# Nanobody replacements against a DUF6017 domain-containing protein

The target is a DUF6017 domain-containing protein from Eubacteriales.

Target sequence: MDRIELTDAYREIIKENIEYDCMVSRYGKERLDETMELMLEVVLSKRPYIRIAGDDFPREVVKGRFLKINSGHLEYVFDCIDKNTTKVGNIKAYLMAALYNAPATMDSYYRAEVNHDLYGC

Starting nanobody, numbered sequentially along the chain: QVQLQESGGGLVQPGGSLRLSCAASGSITSNTVVGWYRQAPGKQREPVAISQDRDRIRYAEPVKGRFTISRDNAQNKVYLQMNSLKPEDTAVYYCWLDDISETDPSWGQGTQVTVSS

This is the structural model for those sequences.
């Protein structure tokens, strides 16, 4: 029994983590499904290393980060993509890198932003 | 390689309850995803309950509110409490675990649950 047998389980995990039912009405089924299937491909990967932005990272590190992605992380990533006016030669690779970095980048960003709000900045 | 053994299946009347147990030969940690699949006769295997960690738990819609997954990391056990059982719950139930650091998941042999009058 290999990891592909868990495809349905991990799809349900990702849907729960990103709040699919709420997010699909906002971003559309096509865009959200494309993103979710990319996340699923990463989480189900058997490769010992996964390439992110030209660098190889251990599978367990990448999988762990992808399983932490929530709806807020996804909103942040979509906002970054929508504001990017530069042509992207490989949109799949761009999306993977943005998703990979969102949990760490966003958690620090939200912490700083909340502190500013509390001080009235 | 972790070995899994299910127990607690059997024959039960509609409305009854069963508690399935899954004993693991290795450690269940915070990095271990655990769950239950089931397969009814003539149907594809489907997920029933999933615990990503202690806090993130998901249930298939037909069992939501009736089934509860839990884990005892100290004893390396996973449980499925099944309440308000229906004939549609009749299936072989498989526990599985997937350690984030391992290439392949582990599966149990399955335990039969039959809900019949």
């Amino acid at each position: 029994m290999d990891r592909i047998e868990l495809t349905d389980a991990y799809r349900e995990i990702i849907k729960e983590n990103i709040e699919y039912d709420c997010m699909v009405s906002r971003y559309g089924k096509e865009r959200l499904d494309e993103t979710m299937e990319l996340m699923l491909e990463v989480v189900l990967s058997k490769r010992p290393y996964i390439r992110i932005a030209g660098d190889d990272f251990p599978r367990e590190v990448v999988k762990g980060r992808f399983l932490k992605i929530n709806s807020g992380h996804l909103e942040y990533v979509f906002d970054c993509i929508d504001k990017n006016t530069t042509k992207v030669g490989n949109i799949k690779a761009y999306l993977m890198a943005a998703l990979y970095n969102a949990p760490a980048t966003m958690d620090s960003y939200y912490r700083a932003e909340v502190n500013h709000d509390l001080y009235g900045c | 390689q972790v070995q899994l053994q299910e127990s607690g299946g059997g024959l039960v009347q509609p409305g009854g309850s069963l508690r399935l147990s899954c004993a693991a030969s290795g450690s269940i940690t915070s990095n271990t995803v655990v769950g239950w699949y089931r397969q009814a006769p003539g149907k594809q295997r489907e997920p029933v309950a999933i615990s990503q960690d202690r806090d993130r738990i998901r249930y298939a819609e037909p069992v939501k509110g009736r089934f509860t997954i839990s884990r005892d990391n100290a004893q390396n056990k996973v449980y499925l409490q099944m309440n308000s059982l229906k004939p549609e719950d009749t299936a072989v139930y498989y526990c599985w675990l997937d350690d984030i650091s391992e290439t392949d998941p582990s599966w149990g042999q399955g335990t039969q649950v039959t809900v019949s009058s």

All structures and binding effects are computational predictions, not experimental measurements.

## Round 1: Arg58 to Lys and Glu102 to Tyr

The variant with Arg58 to Lys and Glu102 to Tyr is predicted to bind about as strongly as the reference, the best design so far, which remains the starting nanobody. In CDR2, lysine preserves the salt bridges to target Glu12 and Glu16 but loses a hydrogen bond to the Glu12 backbone and the packing against Glu16. In CDR3, residue 102 keeps its backbone hydrogen bond to target Arg3 and loses the one to Arg59. Bonding through the backbone may explain why such a different side chain is tolerated.

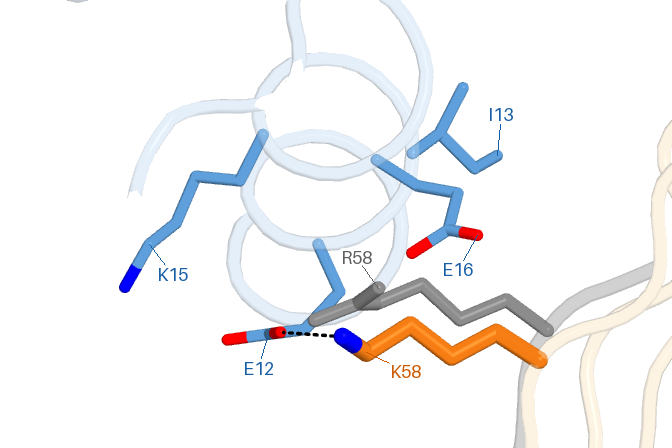
Arg58 to Lys near target Glu12 and Glu16, with the old side chain gray, the new one orange and target residues blue. In every panel, a dashed line is a polar contact in that particular model; some don't hold up in repeat predictions, and the text doesn't count them.

## Round 2: Ile100 to Val and Pro105 to Thr

With Ile100 to Val and Pro105 to Thr, predicted binding is far looser, and both are discarded. No reliable complex emerges. In the reference, Ile100 rests against target Glu60 and Lys63, and Pro105 against Asp2, Arg3 and Leu6. Valine has less reach and threonine lacks proline's backbone constraint, so either could unsettle CDR3.

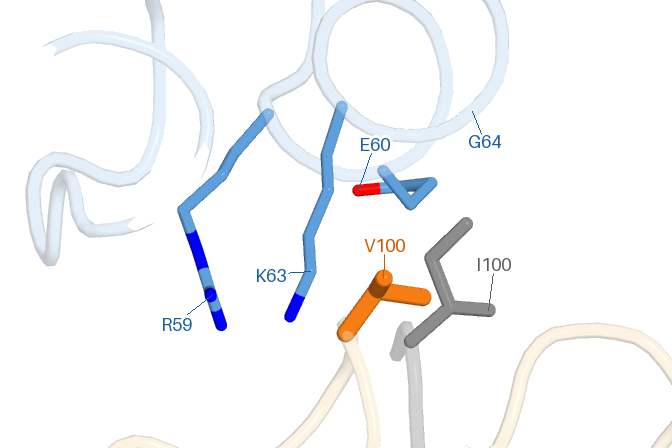
Ile100 to Val beside target Glu60 and Lys63.

## Round 3: Gln52 to Asp and Asp98 to Ala

For Gln52 to Asp with Asp98 to Ala, computed binding deteriorates sharply, and the reference stands. The variant cannot be placed with certainty. Binder Gln52 normally lies against target Ile13 and hydrogen-bonds to Asn17. Binder Asp98 forms salt bridges with target Arg3 and Lys63, hydrogen-bonds to Tyr10 and contacts Leu6. Alanine cannot supply these polar interactions, although the shorter, charged residue at 52 may also contribute.

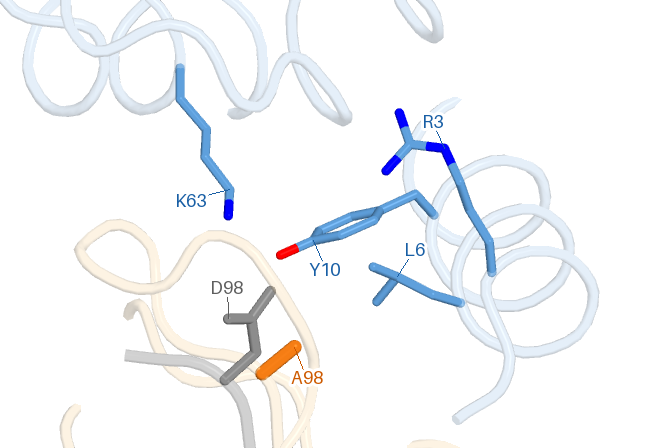
Asp98 to Ala among target Arg3, Leu6, Tyr10 and Lys63.

## Round 4: Ile50 to Val and Ile100 to Phe

The modelled complex with Ile50 to Val and Ile100 to Phe is about as tight as the reference, which is retained. Val50 still meets target Ala9 and Ile13. Phe100 extends beyond target Glu60 and Lys63 to Arg3, Tyr10 and Leu67, and its backbone bonds to Arg59. Elsewhere, binder Val33 and Ser101 gain contacts, while Asp98 loses target Leu6 and its Lys63 salt bridge, and Gln52 trades Ile13 for the Leu67 backbone. Gains and losses may roughly cancel.

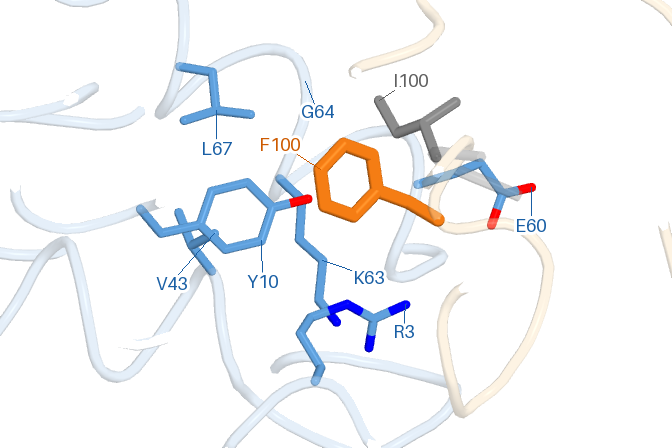
Ile100 to Phe with target Arg3, Tyr10, Glu60, Lys63 and Leu67.

## Round 5: Ile50 to Val and Asp98 to Leu

Together, Ile50 to Val and Asp98 to Leu appear to disfavor binding strongly in the prediction, and neither is kept. The binding arrangement is unresolved. Since Val50 was tolerated in round 4, Leu98 is the likelier cause: it would put a hydrocarbon where the carboxylate pairs with target Arg3 and Lys63 and accepts a hydrogen bond from Tyr10.

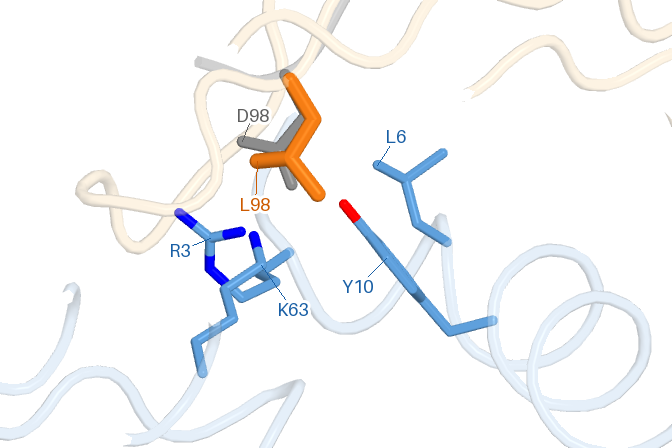
Asp98 to Leu, laid onto the earlier design's pose, with target Arg3, Tyr10 and Lys63.

## Round 6: Ile50 to Thr and Arg56 to Thr

The variant with Ile50 to Thr and Arg56 to Thr is expected to bind far less strongly and is set aside. It has no dependable docked position. Thr50 would bring a hydroxyl to the nonpolar patch at target Ala9 and Ile13, while Thr56 is probably too short to reproduce arginine's hydrogen bond to the target Leu67 backbone. Their effects cannot be separated.

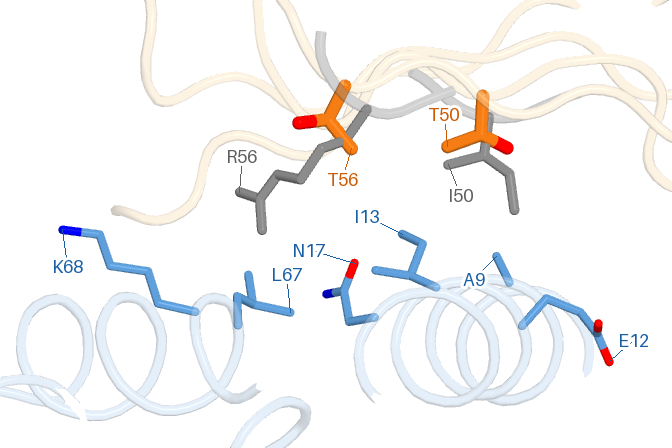
Ile50 to Thr and Arg56 to Thr with target Ala9, Ile13, Leu67 and Lys68.

## Round 7: Val33 to Tyr and Thr103 to Phe

With Val33 to Tyr and Thr103 to Phe, modelled binding is much looser, so the reference is unchanged. The complex is poorly defined. Val33, in CDR1, only grazes target Tyr10 and Ile13, but there may be no room for a ring. Binder Thr103 bonds to target Arg3 through its backbone, which a bulky aromatic could displace.

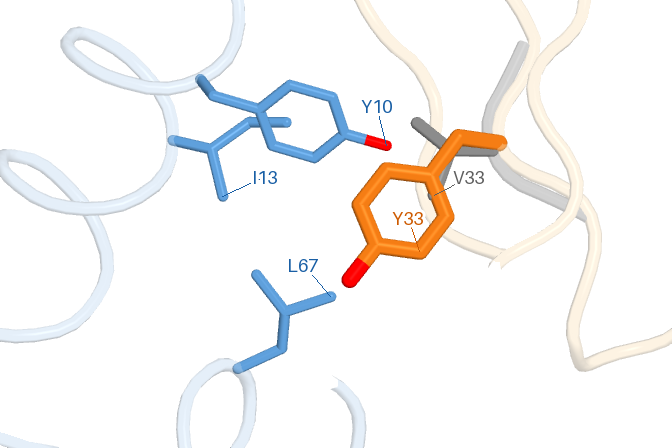
Val33 to Tyr, laid onto the earlier design's pose, near target Tyr10, Ile13 and Leu67.

## Round 8: Arg58 to Tyr and Asp98 to Tyr

For Arg58 to Tyr with Asp98 to Tyr, predicted binding falls steeply, and the pair is dropped. No trustworthy arrangement is found. Both replacements remove charges, one facing target Glu12 and Glu16, the other facing Arg3 and Lys63. Alanine, leucine and tyrosine at 98 have each accompanied a large loss, suggesting a need for the small carboxylate, though none was tested alone.

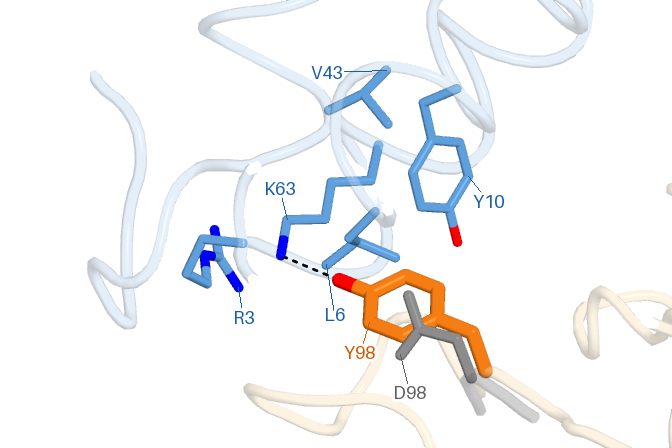
Asp98 to Tyr among target Arg3, Leu6, Tyr10 and Lys63.

## Round 9: Ile50 to Phe and Pro105 to Glu

The computed complex with Ile50 to Phe and Pro105 to Glu is far weaker than the reference, which stays. Its geometry is uncertain. Phenylalanine may crowd target Ala9 and Ile13, where the smaller isoleucine and valine fit. Glu105 would exchange a rigid, nonpolar ring for a negative charge near target Asp2 and Leu6.

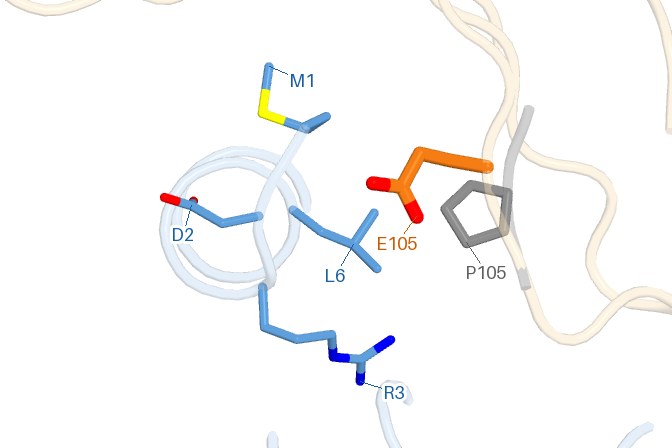
Pro105 to Glu beside target Met1, Asp2, Arg3 and Leu6.

## Round 10: Gln52 to Ile and Glu102 to Tyr

Gln52 to Ile and Glu102 to Tyr jointly appear very unfavorable for predicted binding and are not adopted. The nanobody finds no convincing position. Tyr102 was tolerated in round 1, which points to Ile52. Its side chain could suit target Ile13 but cannot hydrogen-bond to Asn17.

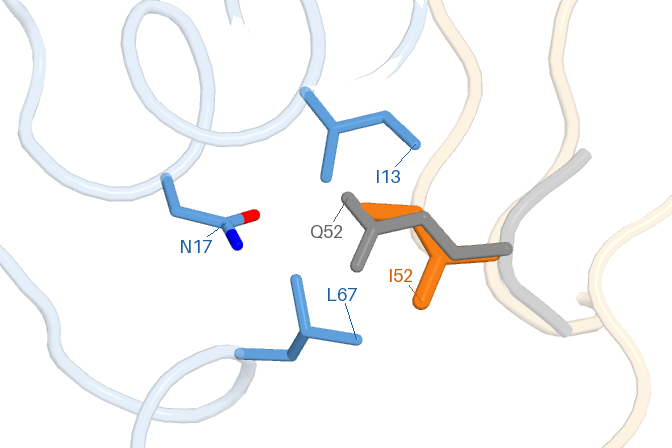
Gln52 to Ile near target Ile13, Asn17 and Leu67.

## Round 11: Gln52 to Asn and Glu102 to Asp

The variant with Gln52 to Asn and Glu102 to Asp is predicted to bind much less strongly and is discarded. Its contacts cannot be assigned reliably. Each replacement keeps the functional group and removes a methylene. Residue 102 bonds to the target through its backbone, so the simpler inference is that residue 52 needs glutamine's length to reach target Asn17, although Asp102 may also disturb the loop.

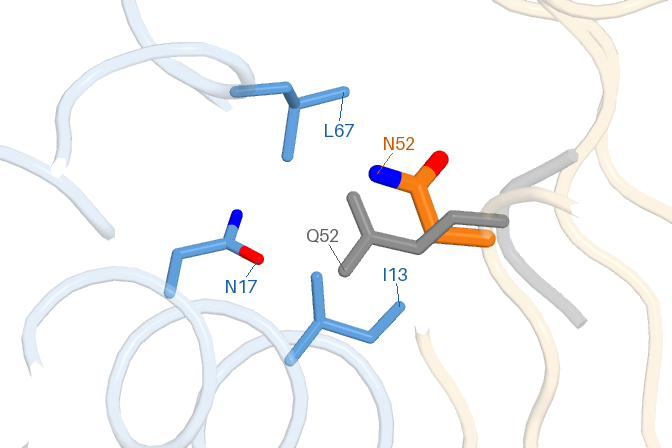
Gln52 to Asn near target Ile13, Asn17 and Leu67.

## Round 12: Asn31 to Leu and Arg58 to Thr

With Asn31 to Leu and Arg58 to Thr, predicted binding is tighter, and this variant becomes the reference. Residue 31, in CDR1, has no persistent target contact before or after. Thr58 gives up the salt bridges to target Glu12 and Glu16 and the hydrogen bond to the Glu12 backbone, and only brushes those residues. The contacts do not explain the gain, but they suggest that these salt bridges are dispensable.

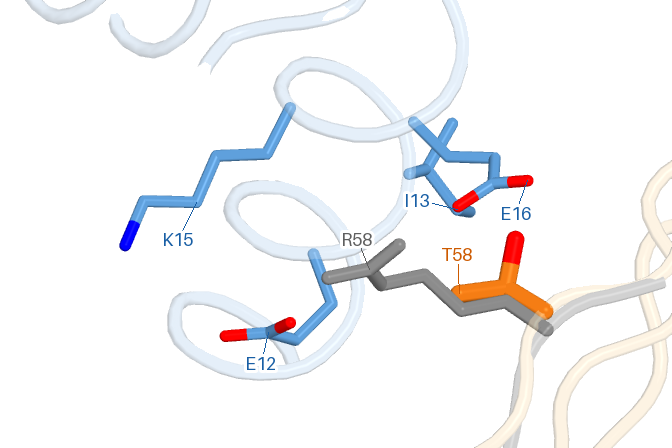
Arg58 to Thr beside target Glu12 and Glu16.

## Round 13: Arg54 to Glu and Ile57 to Lys

For Arg54 to Glu with Ile57 to Lys, computed binding improves, and both are carried forward. Residue 54 has no lasting target contact in either form, and Lys57, like isoleucine, makes only glancing contact with target Glu16. An indirect effect on CDR2 shape or charge is possible, but no new contact accounts for the result.

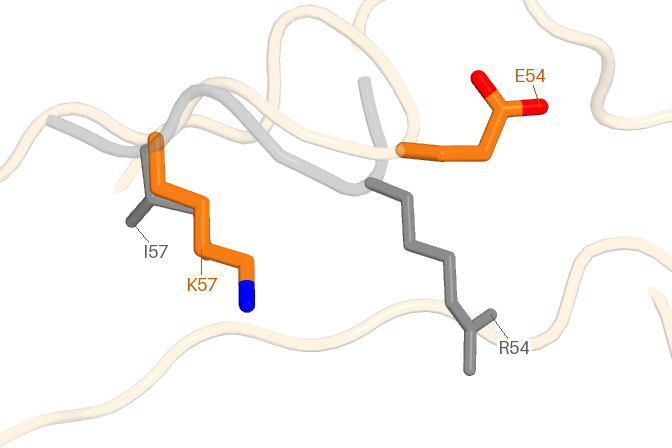
Arg54 to Glu and Ile57 to Lys, with no target residue close enough to be drawn.

## Round 14: Val33 to Ile and Arg56 to Glu

The modelled complex with Val33 to Ile and Arg56 to Glu is far less tight, and the reference holds. No well-defined binding mode remains. Ile33 adds bulk near target Tyr10 and Ile13. Glu56 reverses the charge and cannot donate arginine's hydrogen bond to the target Leu67 backbone. Either could be responsible.

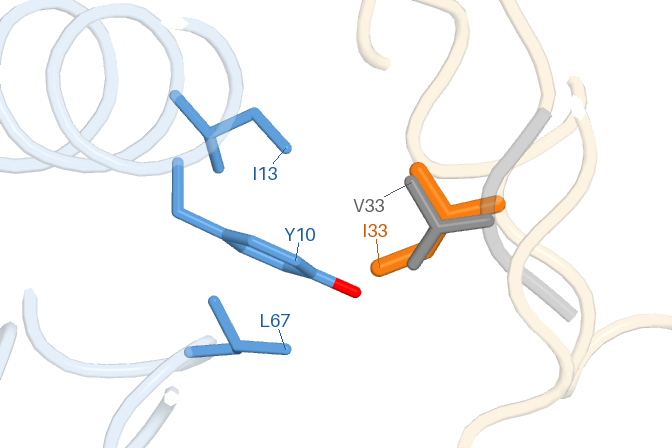
Val33 to Ile near target Tyr10, Ile13 and Leu67.

## Round 15: Arg56 to Gln and Ile100 to Met

Taken together, Arg56 to Gln and Ile100 to Met appear to weaken predicted binding greatly, and neither is retained. Gln56 loses the bond to the target Leu67 backbone and merely skims Asn17 and Lys68. Met100 keeps target Glu60 and Lys63, adds Gly64 and bonds through its backbone to Arg59. Binder Val33 and Ser101 gain contacts, and Gln52 shifts from target Ile13 to the Leu67 backbone. Similar shifts were tolerated in round 4, so losing Arg56 is the more plausible cause.

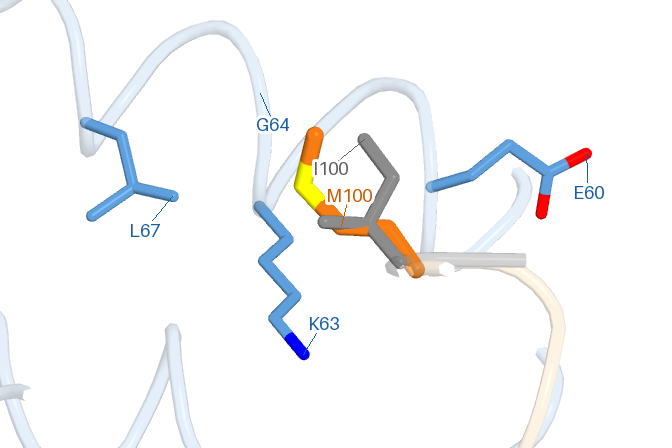
Ile100 to Met with target Glu60, Lys63, Gly64 and Leu67.

## Round 16: Ile100 to Leu and Thr103 to Lys

The variant with Ile100 to Leu and Thr103 to Lys is expected to bind more strongly and becomes the reference. Leu100 keeps target Glu60 and Lys63 and reaches the nonpolar Leu67. Lys103 retains the backbone bond to target Arg3 and now lies against Lys46, presumably through its aliphatic stem. Binder Val33 settles against target Tyr10, and Ser101 gains a backbone bond to Arg59 as Glu102 loses its own. Binder Asp98 loses its salt bridge to target Lys63. The added packing may outweigh these losses, but neither replacement can be credited alone.

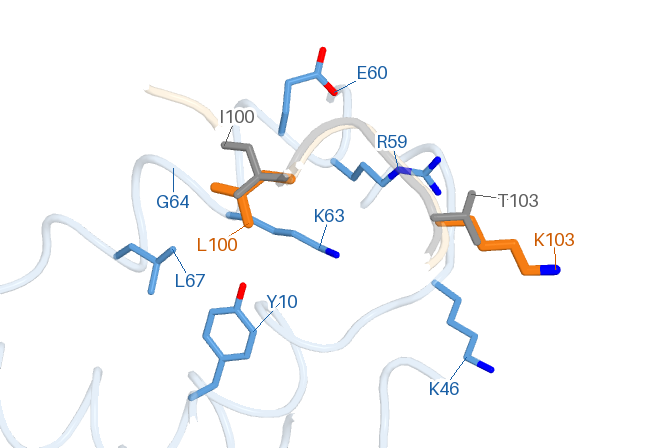
Ile100 to Leu and Thr103 to Lys with target Lys46, Glu60, Lys63 and Leu67.

## Round 17: Lys57 to Thr and Asp104 to Pro

With Lys57 to Thr and Asp104 to Pro, predicted binding is looser, and both are dropped. Residue 57 still only grazes target Glu16. Pro104 removes a negative charge close to target Asp2 and lightly contacts Met1 and Asp2. However, binder Leu100 and Ser101 lose contact with target Glu60, while binder Glu102 approaches that like charge and loses its backbone bond to Arg3. Proline may reshape CDR3 at a cost greater than the repulsion it relieves.

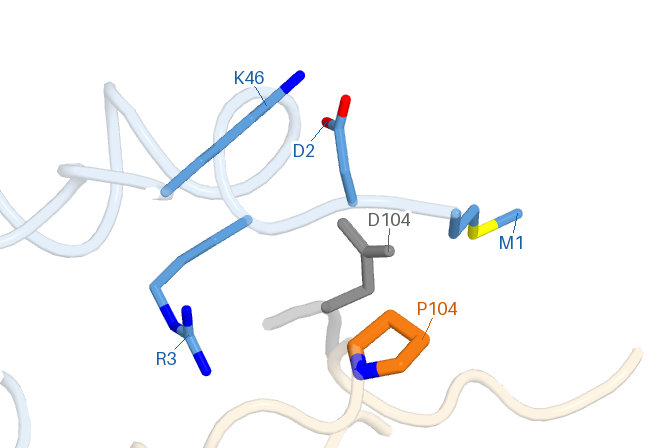
Asp104 to Pro near target Met1, Asp2, Arg3 and Lys46.

## The final design and the target's preferences

The best design is that of round 16, with a confidently modelled interface and far better predicted binding than the start. It carries Asn31 to Leu, Arg54 to Glu, Ile57 to Lys, Arg58 to Thr, Ile100 to Leu and Thr103 to Lys.

Final sequence: QVQLQESGGGLVQPGGSLRLSCAASGSITSLTVVGWYRQAPGKQREPVAISQDEDRKTYAEPVKGRFTISRDNAQNKVYLQMNSLKPEDTAVYYCWLDDLSEKDPSWGQGTQVTVSS

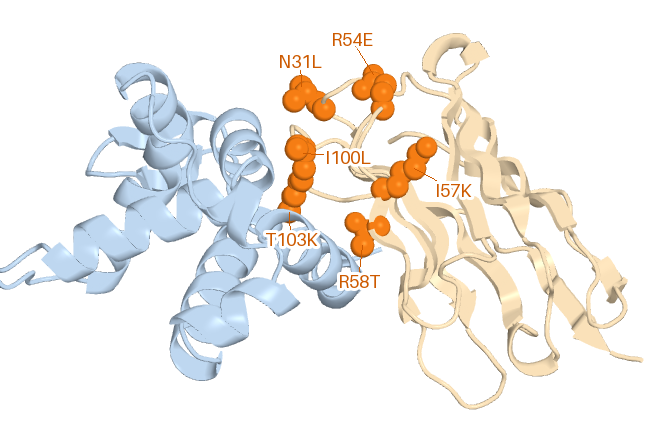
The whole final complex, with the target pale blue, the binder pale orange and side chains that differ from the start as orange spheres.

The predictions favor nonpolar cover for the target's helical Leu6, Ala9 and Ile13, supplied by binder Tyr37, Pro47, Ile50, Trp96, Pro105 and Trp107. Position 50 accepts isoleucine or valine, and the small Val33 suits target Tyr10. Leucine at 100 fits against target Glu60, Lys63 and Leu67, and is favored in combination with Lys103.

Around this core, the predictions favor keeping Asp98 for target Arg3 and Tyr10, Gln52 for Asn17, and Arg56 for the Leu67 backbone. Binder Arg45 also pairs with target Glu5, and the backbone of residues 101 to 103 engages target Arg59 and Arg3. Position 58 needs no positive charge, as threonine rests against target Glu12 and Glu16 in the final model.

With the caution that every replacement was tested in a pair, the predictions argue against replacing Gln52, Arg56, Asp98 or Pro105, enlarging residue 33, placing an aromatic or polar side chain at 50, or introducing proline at 104.